Engineer: The target is a four helix bundle protein from Bacteroidota.

Target sequence: MAKLRDIKNEVNYLIYEVISDCNTFMSIHPDKKDKAVKLVEEAVKLRNNLIQKINHPTETSSKYFKDLRTDLINGADKIFEKLRKLIK

Starting binder: FFRDFILELLESLSDPELRERLLRAGERALARLRAIRESDLSDEESDEAIEELARSVRESAESQ

The predicted pose of the binder on its target:
């Protein structure tokens, strides 16, 4: 119970932060709004996939949830890198 | 995580109205982030928070 809630909070926290950053970027660079929206959709898809796996785990191991945390960090990092490239 | 990116953008802004709007939006986002971290939101409330923000971005992109 507490561990699943903690992992969900981590997913939601980081994804909300990613979308907030895309929103701020779009406000500053409205000429790139379409690309920012695509990154928001990537973030939503990543979040939904991870929440689904947390809610319907195929394993009970700590490795399963560690891998989900790794997927979250890597996925969010890729979105941030795409956003940084748009500034150039 | 990578909040330094946004702080760099805000530091470069000279428009006081835009900076103030973004600061107010940041305060709202921080309140939501605090609630998520502290588990104040139900699963349904968390879903809505994510969808609300995503919807705001999509609507801003469409309102040219």
């Amino acid at each position: 119970m507490a561990k699943l809630r903690d992992i969900k909070n981590e997913v939601n926290y980081l994804i909300y932060e990613v979308i907030s950053d895309c929103n701020t970027f779009m406000s500053i660079h409205p000429d790139k709004k379409d690309k920012a929206v695509k990154l928001v959709e990537e973030a939503v898809k990543l979040r939904n996939n991870l929440i689904q796996k947390i809610n319907h785990p195929t394993e009970t191991s700590s490795k399963y949830f560690k891998d989900l945390r790794t997927d979250l960090i890597n996925g969010a990092d890729k979105i941030f890198e795409k956003l940084r490239k748009l500034i150039k | 995580f990578f909040r330094d990116f946004i702080l760099e953008l805000l530091e470069s802004l000279s428009d006081p109205e835009l900076r103030e709007r973004l600061l107010r939006a940041g305060e709202r986002a921080l309140a939501r982030l605090r609630a998520i971290r502290e588990s104040d939101l139900s699963d349904e409330e968390s879903d809505e928070a994510i969808e609300e923000l995503a919807r705001s971005v999509r609507e801003s992109a469409e309102s040219q």

All structures here are computed models, and every binding outcome is a prediction drawn from them, not a measurement.

What happens when binder Ile50, in the third helix, goes to Pro?

Analyst: Predicted binding is greatly reduced. Ile50 rests against the target's Tyr16 and Arg47, whereas with proline the binder cannot be placed reliably at all. Proline lacks the backbone NH needed for helical hydrogen bonding, so it probably distorts this helix.

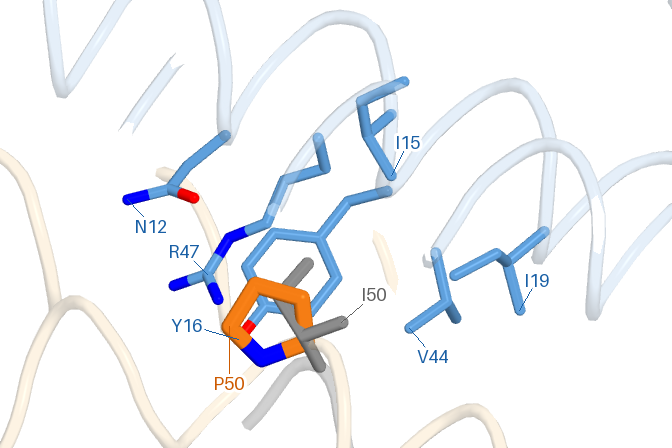
Ile50 to Pro, with the old side chain in gray, the new one in orange and target residues, including Tyr16 and Arg47, in blue. These views use one predicted model apiece and draw its polar contacts as dashes; the text follows the consensus of the predictions, so the two can differ.

Engineer: What about Arg3 to Ser in the first helix, with Ser39 to Gly in a loop?

Analyst: The pair comes out ahead in the prediction and becomes the running best. Arg3 gives up a salt bridge to target Glu17, and serine only grazes target Asp21. Gly39 loses serine's hydrogen bond to target Asn9. These losses don't explain the gain, and neither mutation can be credited separately.

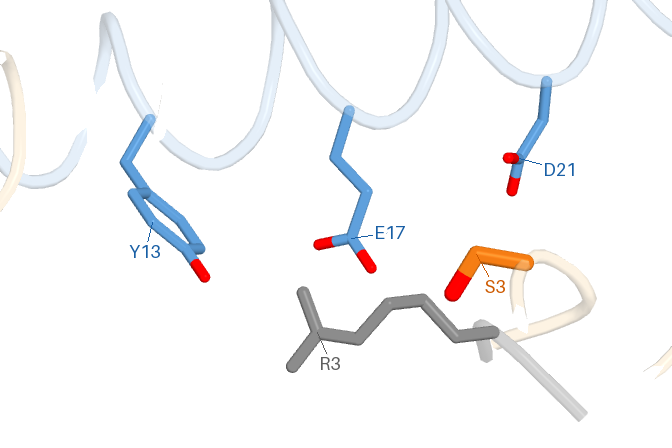
Arg3 to Ser, with target Tyr13, Glu17 and Asp21.

Engineer: And Ser60 to Asn, late in the third helix?

Analyst: Predicted binding is improved, so Asn60 is carried forward. Serine hardly reaches target Met26, but the longer asparagine settles against it, as binder Ala61 now does too. Binder Ala49 loses contact with target Tyr16, which the closer fit around Met26 seems to outweigh.

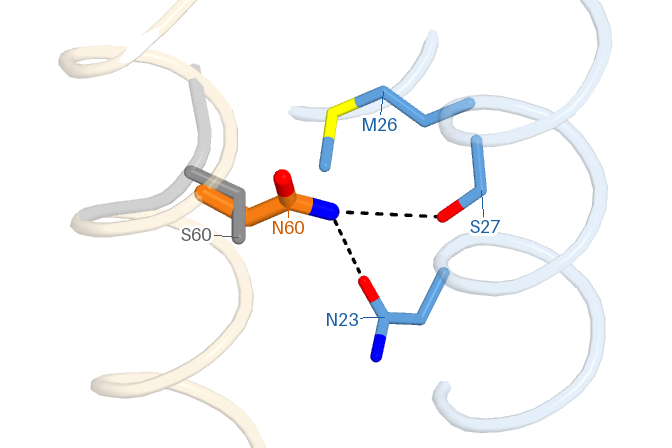
Ser60 to Asn, with target Asn23, Met26 and Ser27.

Engineer: Next door, how does Ala61 to Thr fare?

Analyst: It is disfavored by the calculation. Ala61 nestles against the target's Met26 and Lys33, and its backbone hydrogen-bonds to Lys33. Threonine keeps no lasting contact, and binder Gln64 loses its own backbone bond to Lys33. Despite new contacts elsewhere, a branched side chain seems to fit poorly here.

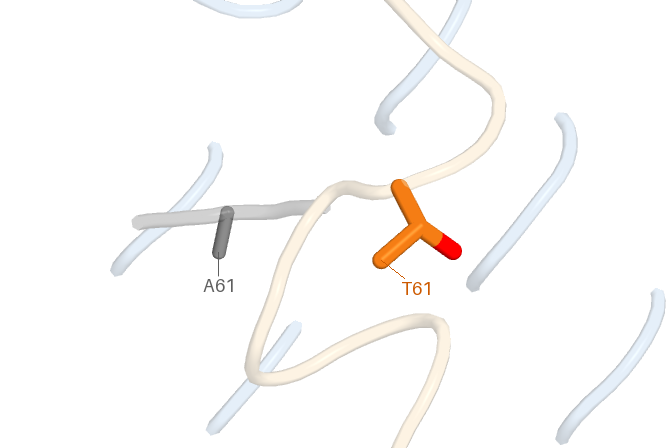
Ala61 to Thr, with the old binder laid onto the new pose and no target residue near enough to draw.

Engineer: Suppose Ile6 goes to Tyr in the first helix, and Ala61 to Leu.

Analyst: That is predicted to diminish binding. Ile6 lies across the target's Asp21, Thr24 and Phe25, of which tyrosine keeps only Thr24. Leu61 touches target Lys33 and Val37 but leaves Met26, and the backbone bonds from binder positions 61 and 64 to Lys33 disappear. Either enlargement could be responsible.

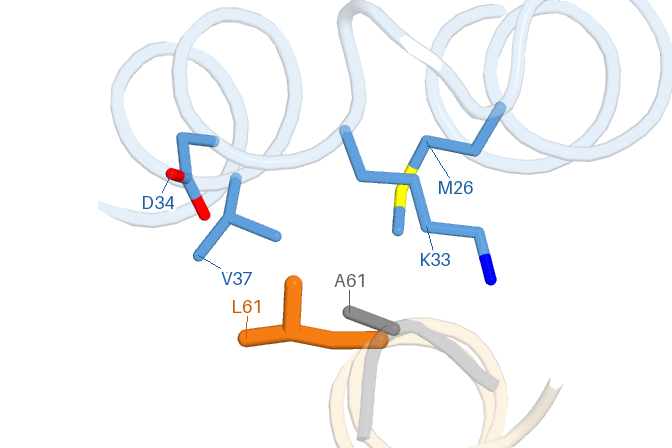
Ala61 to Leu, with target Met26, Lys33, Asp34 and Val37.

Engineer: How about Leu9 to Ala, also in the first helix, with Ala61 to Glu?

Analyst: This candidate comes out behind in the prediction. Leu9 makes hydrophobic contact with the target's Ile28 and Ile87, which alanine can scarcely reach. Glu61 stays against target Lys33 without the backbone bond, and brings a negative charge close to target Asp34. Lost packing and repulsion are both plausible causes.

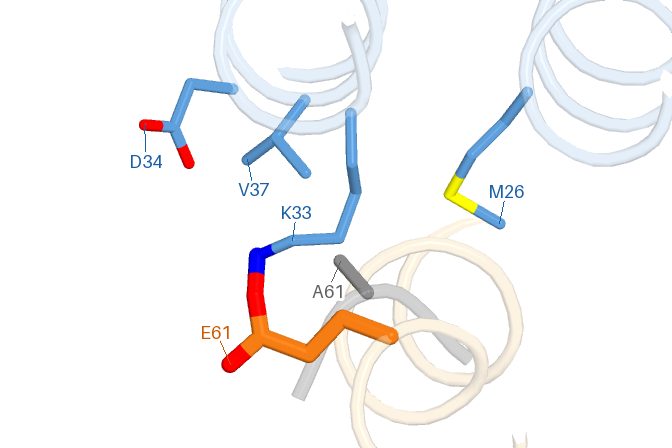
Ala61 to Glu, with target Met26, Lys33, Asp34 and Val37.

Engineer: What does Ile50 to Leu do?

Analyst: Predicted binding is reduced. Leucine keeps target Tyr16 but trades Arg47 for Ile15. The two side chains are equally large and both hydrophobic, so shape, and perhaps the reach to Arg47, appears to matter.

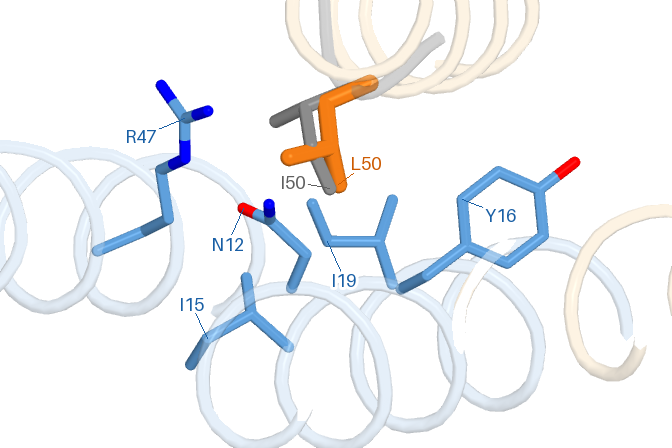
Ile50 to Leu, with target Ile15, Tyr16 and Arg47.

Engineer: And Ile6 to Tyr with Arg58 to Met, in the third helix?

Analyst: The calculation disfavors the combination. Tyr6 again holds only target Thr24. Met58 leans on the target's Val37 and Glu41, but cannot form arginine's salt bridge to Glu41. A new bridge from binder Glu8 to target Arg84 apparently doesn't compensate. Tyr6 is a suspect, though it never appears alone.

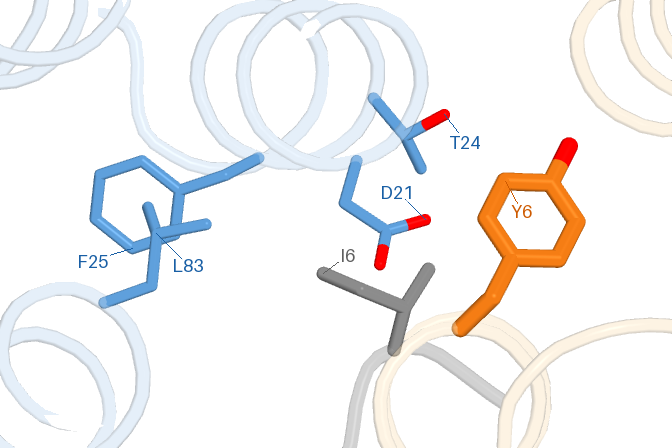
Ile6 to Tyr, with target Asp21, Thr24, Phe25 and Leu83.

Engineer: What about Ala61 to Lys by itself?

Analyst: It is predicted to diminish binding. Lysine only brushes target Lys33, losing the Met26 contact and the backbone bond, and binder Gln64's bond goes too. Like charges may contribute, but neutral threonine also falls behind, so limited room is the more general inference.

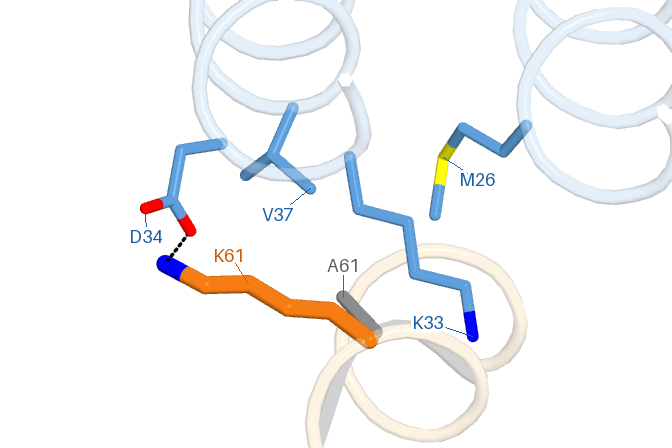
Ala61 to Lys, with target Met26, Lys33, Asp34 and Val37.

Engineer: In the second helix, how does Arg32 to Lys compare?

Analyst: Predicted binding is essentially unchanged, and the running best keeps arginine. Both long, positive side chains lie against target Tyr16, so that contact doesn't seem to need arginine's guanidinium group.

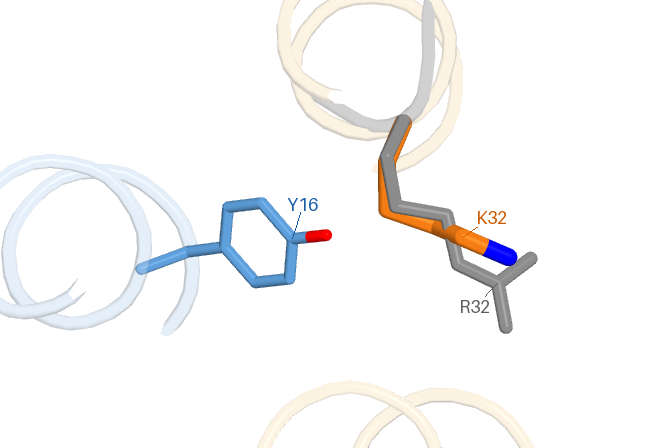
Arg32 to Lys, with target Tyr16.

Engineer: And Leu41 to Glu, in the loop before the third helix?

Analyst: It comes out far behind in the prediction. Either residue only skims target Arg5, so direct contacts don't explain the drop. Elsewhere, binder Ile6 loses target Phe25 and binder Leu33 loses target Glu17. Perhaps the leucine supports the binder's own fold in a way a charged residue cannot.

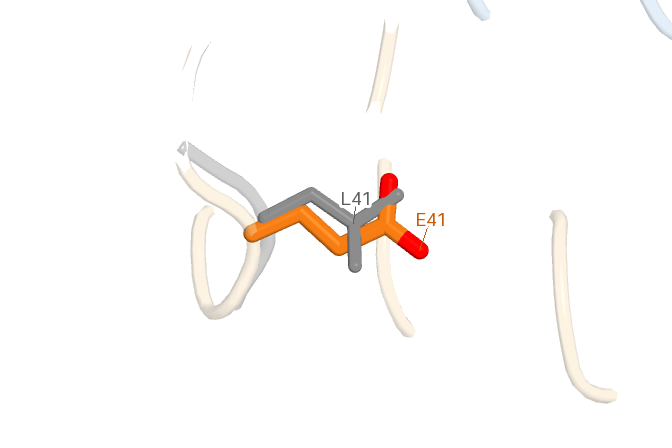
Leu41 to Glu, with no target residue close enough to be drawn.

Engineer: What happens with Ser46 to Ala, early in the third helix?

Analyst: The prediction stays about level, and serine remains. Both small residues sit at the fringe of the target's Asn12 and Arg47, which suggests the hydroxyl contributes little.

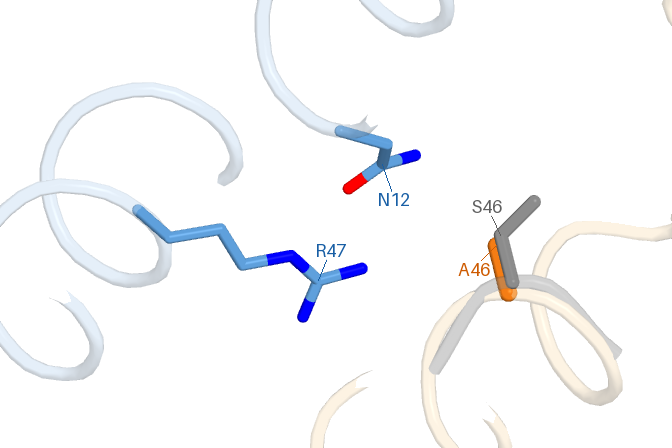
Ser46 to Ala, with target Asn12 and Arg47.

Engineer: And Ser46 to Thr?

Analyst: Predicted binding is about the same, so this isn't kept. Threonine's extra methyl group allows firmer contact with target Asn12, while binder Gln64 loses its backbone bond to target Lys33. The changes may offset each other, or both may be minor.

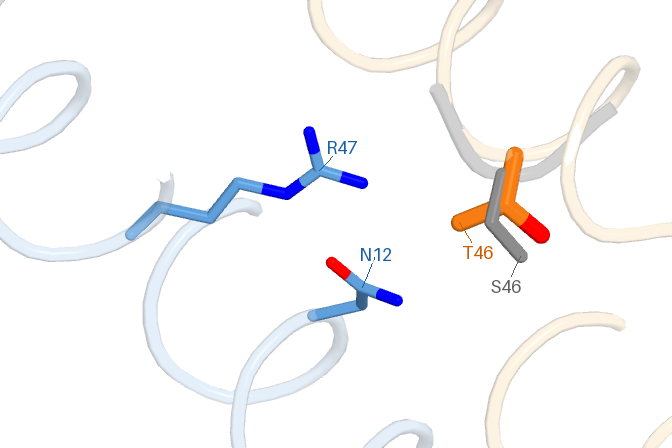
Ser46 to Thr, with target Asn12 and Arg47.

Engineer: How does Ile50 to Phe do?

Analyst: It is predicted to boost binding and joins the running best. The ring keeps the target's Tyr16 and Arg47 and adds Asn12, Ile15 and Ile19, probably filling a hollow that isoleucine and leucine each cover only partly. Binder Ser56 also gains a hydrogen bond to target Asn23, and binder Gln64 meets target Pro30. Ala61's side-chain contacts and Gln64's backbone bond are lost, so those look dispensable here.

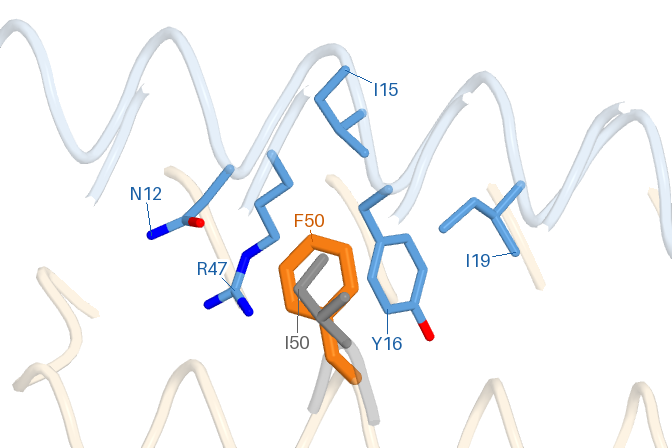
Ile50 to Phe, with target Asn12, Ile15, Tyr16, Ile19 and Arg47.

Engineer: What about Ile6 to Val, with Ala25 to Thr in the second helix?

Analyst: Predicted binding is reduced. The shorter valine keeps target Asp21 but loses Thr24, while neither residue at binder position 25 engages the target consistently. Lost reach may be the cause, though threonine could also unsettle its helix.

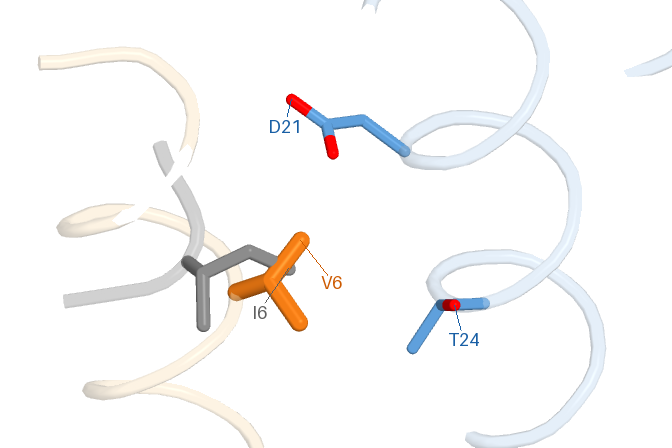
Ile6 to Val, with target Asp21 and Thr24.

Engineer: And Glu8 to Lys, in the first helix?

Analyst: The calculation strongly disfavors it. Glu8 has no persistent target contact in the running best, yet with lysine no dependable complex emerges. The contacts don't account for that. One possibility is that the reversed charge repels the nearby target Arg84 and Lys88.

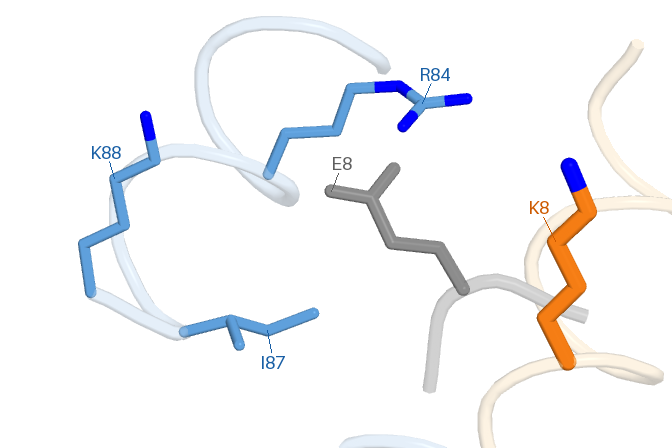
Glu8 to Lys, with target Arg84, Ile87 and Lys88.

Engineer: What does Ser46 to Ile give?

Analyst: It comes out ahead in the prediction and is carried forward. Isoleucine presses against target Asn12, which serine only approaches. Threonine makes that contact without a gain, so the extra hydrophobic bulk may be what helps. However, Phe50 is now present one helical turn away, so the comparison is imperfect.

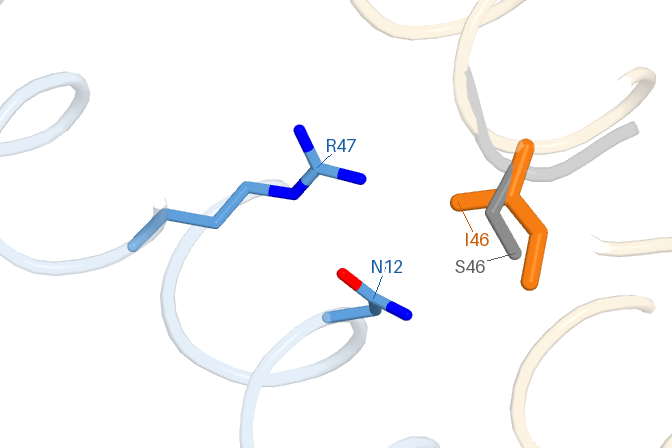
Ser46 to Ile, with target Asn12 and Arg47.

Engineer: Which design is best overall?

Analyst: The one combining Arg3 to Ser, Ser39 to Gly, Ser46 to Ile, Ile50 to Phe and Ser60 to Asn. Its predicted binding is greatly improved over the start, and its interface is modelled with confidence.

Final binder: FFSDFILELLESLSDPELRERLLRAGERALARLRAIREGDLSDEEIDEAFEELARSVRENAESQ

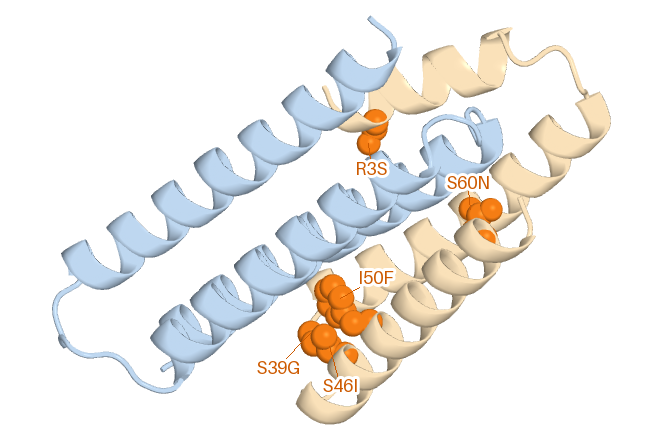
The whole final complex, with the target in pale blue, the binder in pale orange and side chains that differ from the start as orange spheres.

Engineer: So what does this target want from a binder?

Analyst: The predictions favor well-fitted hydrophobic side chains along its helices. On the binder's third helix, that means an aromatic ring at 50 and isoleucine at 46, which together cover the target's Asn12, Ile15, Tyr16, Ile19 and Arg47. Binder Leu53 and Val57 extend that strip, and Leu33 and Ile36 in the second helix cover target Tyr13 and Tyr16. Binder Phe5, Ile6 and Leu9 form another patch around the target's Thr24, Phe25, Ile28 and Ile87. Several of these residues are never varied, so their importance is inferred from contacts.

Polar groups line the edges. In the final model, binder Asn60 hydrogen-bonds to the target's Asn23 and Ser27, and binder Asp43 and Asp47 form salt bridges with target Lys8 and Arg47, respectively. Binder position 61 does best as a small alanine, its backbone bonded to target Lys33, while 32 accepts arginine or lysine.

The predictions argue against proline or leucine at binder position 50, larger residues at 61 and, less certainly, resizing Ile6 or shrinking Leu9. They also strongly disfavor lysine at 8 and glutamate at 41, even though those binder positions make little direct contact with the target.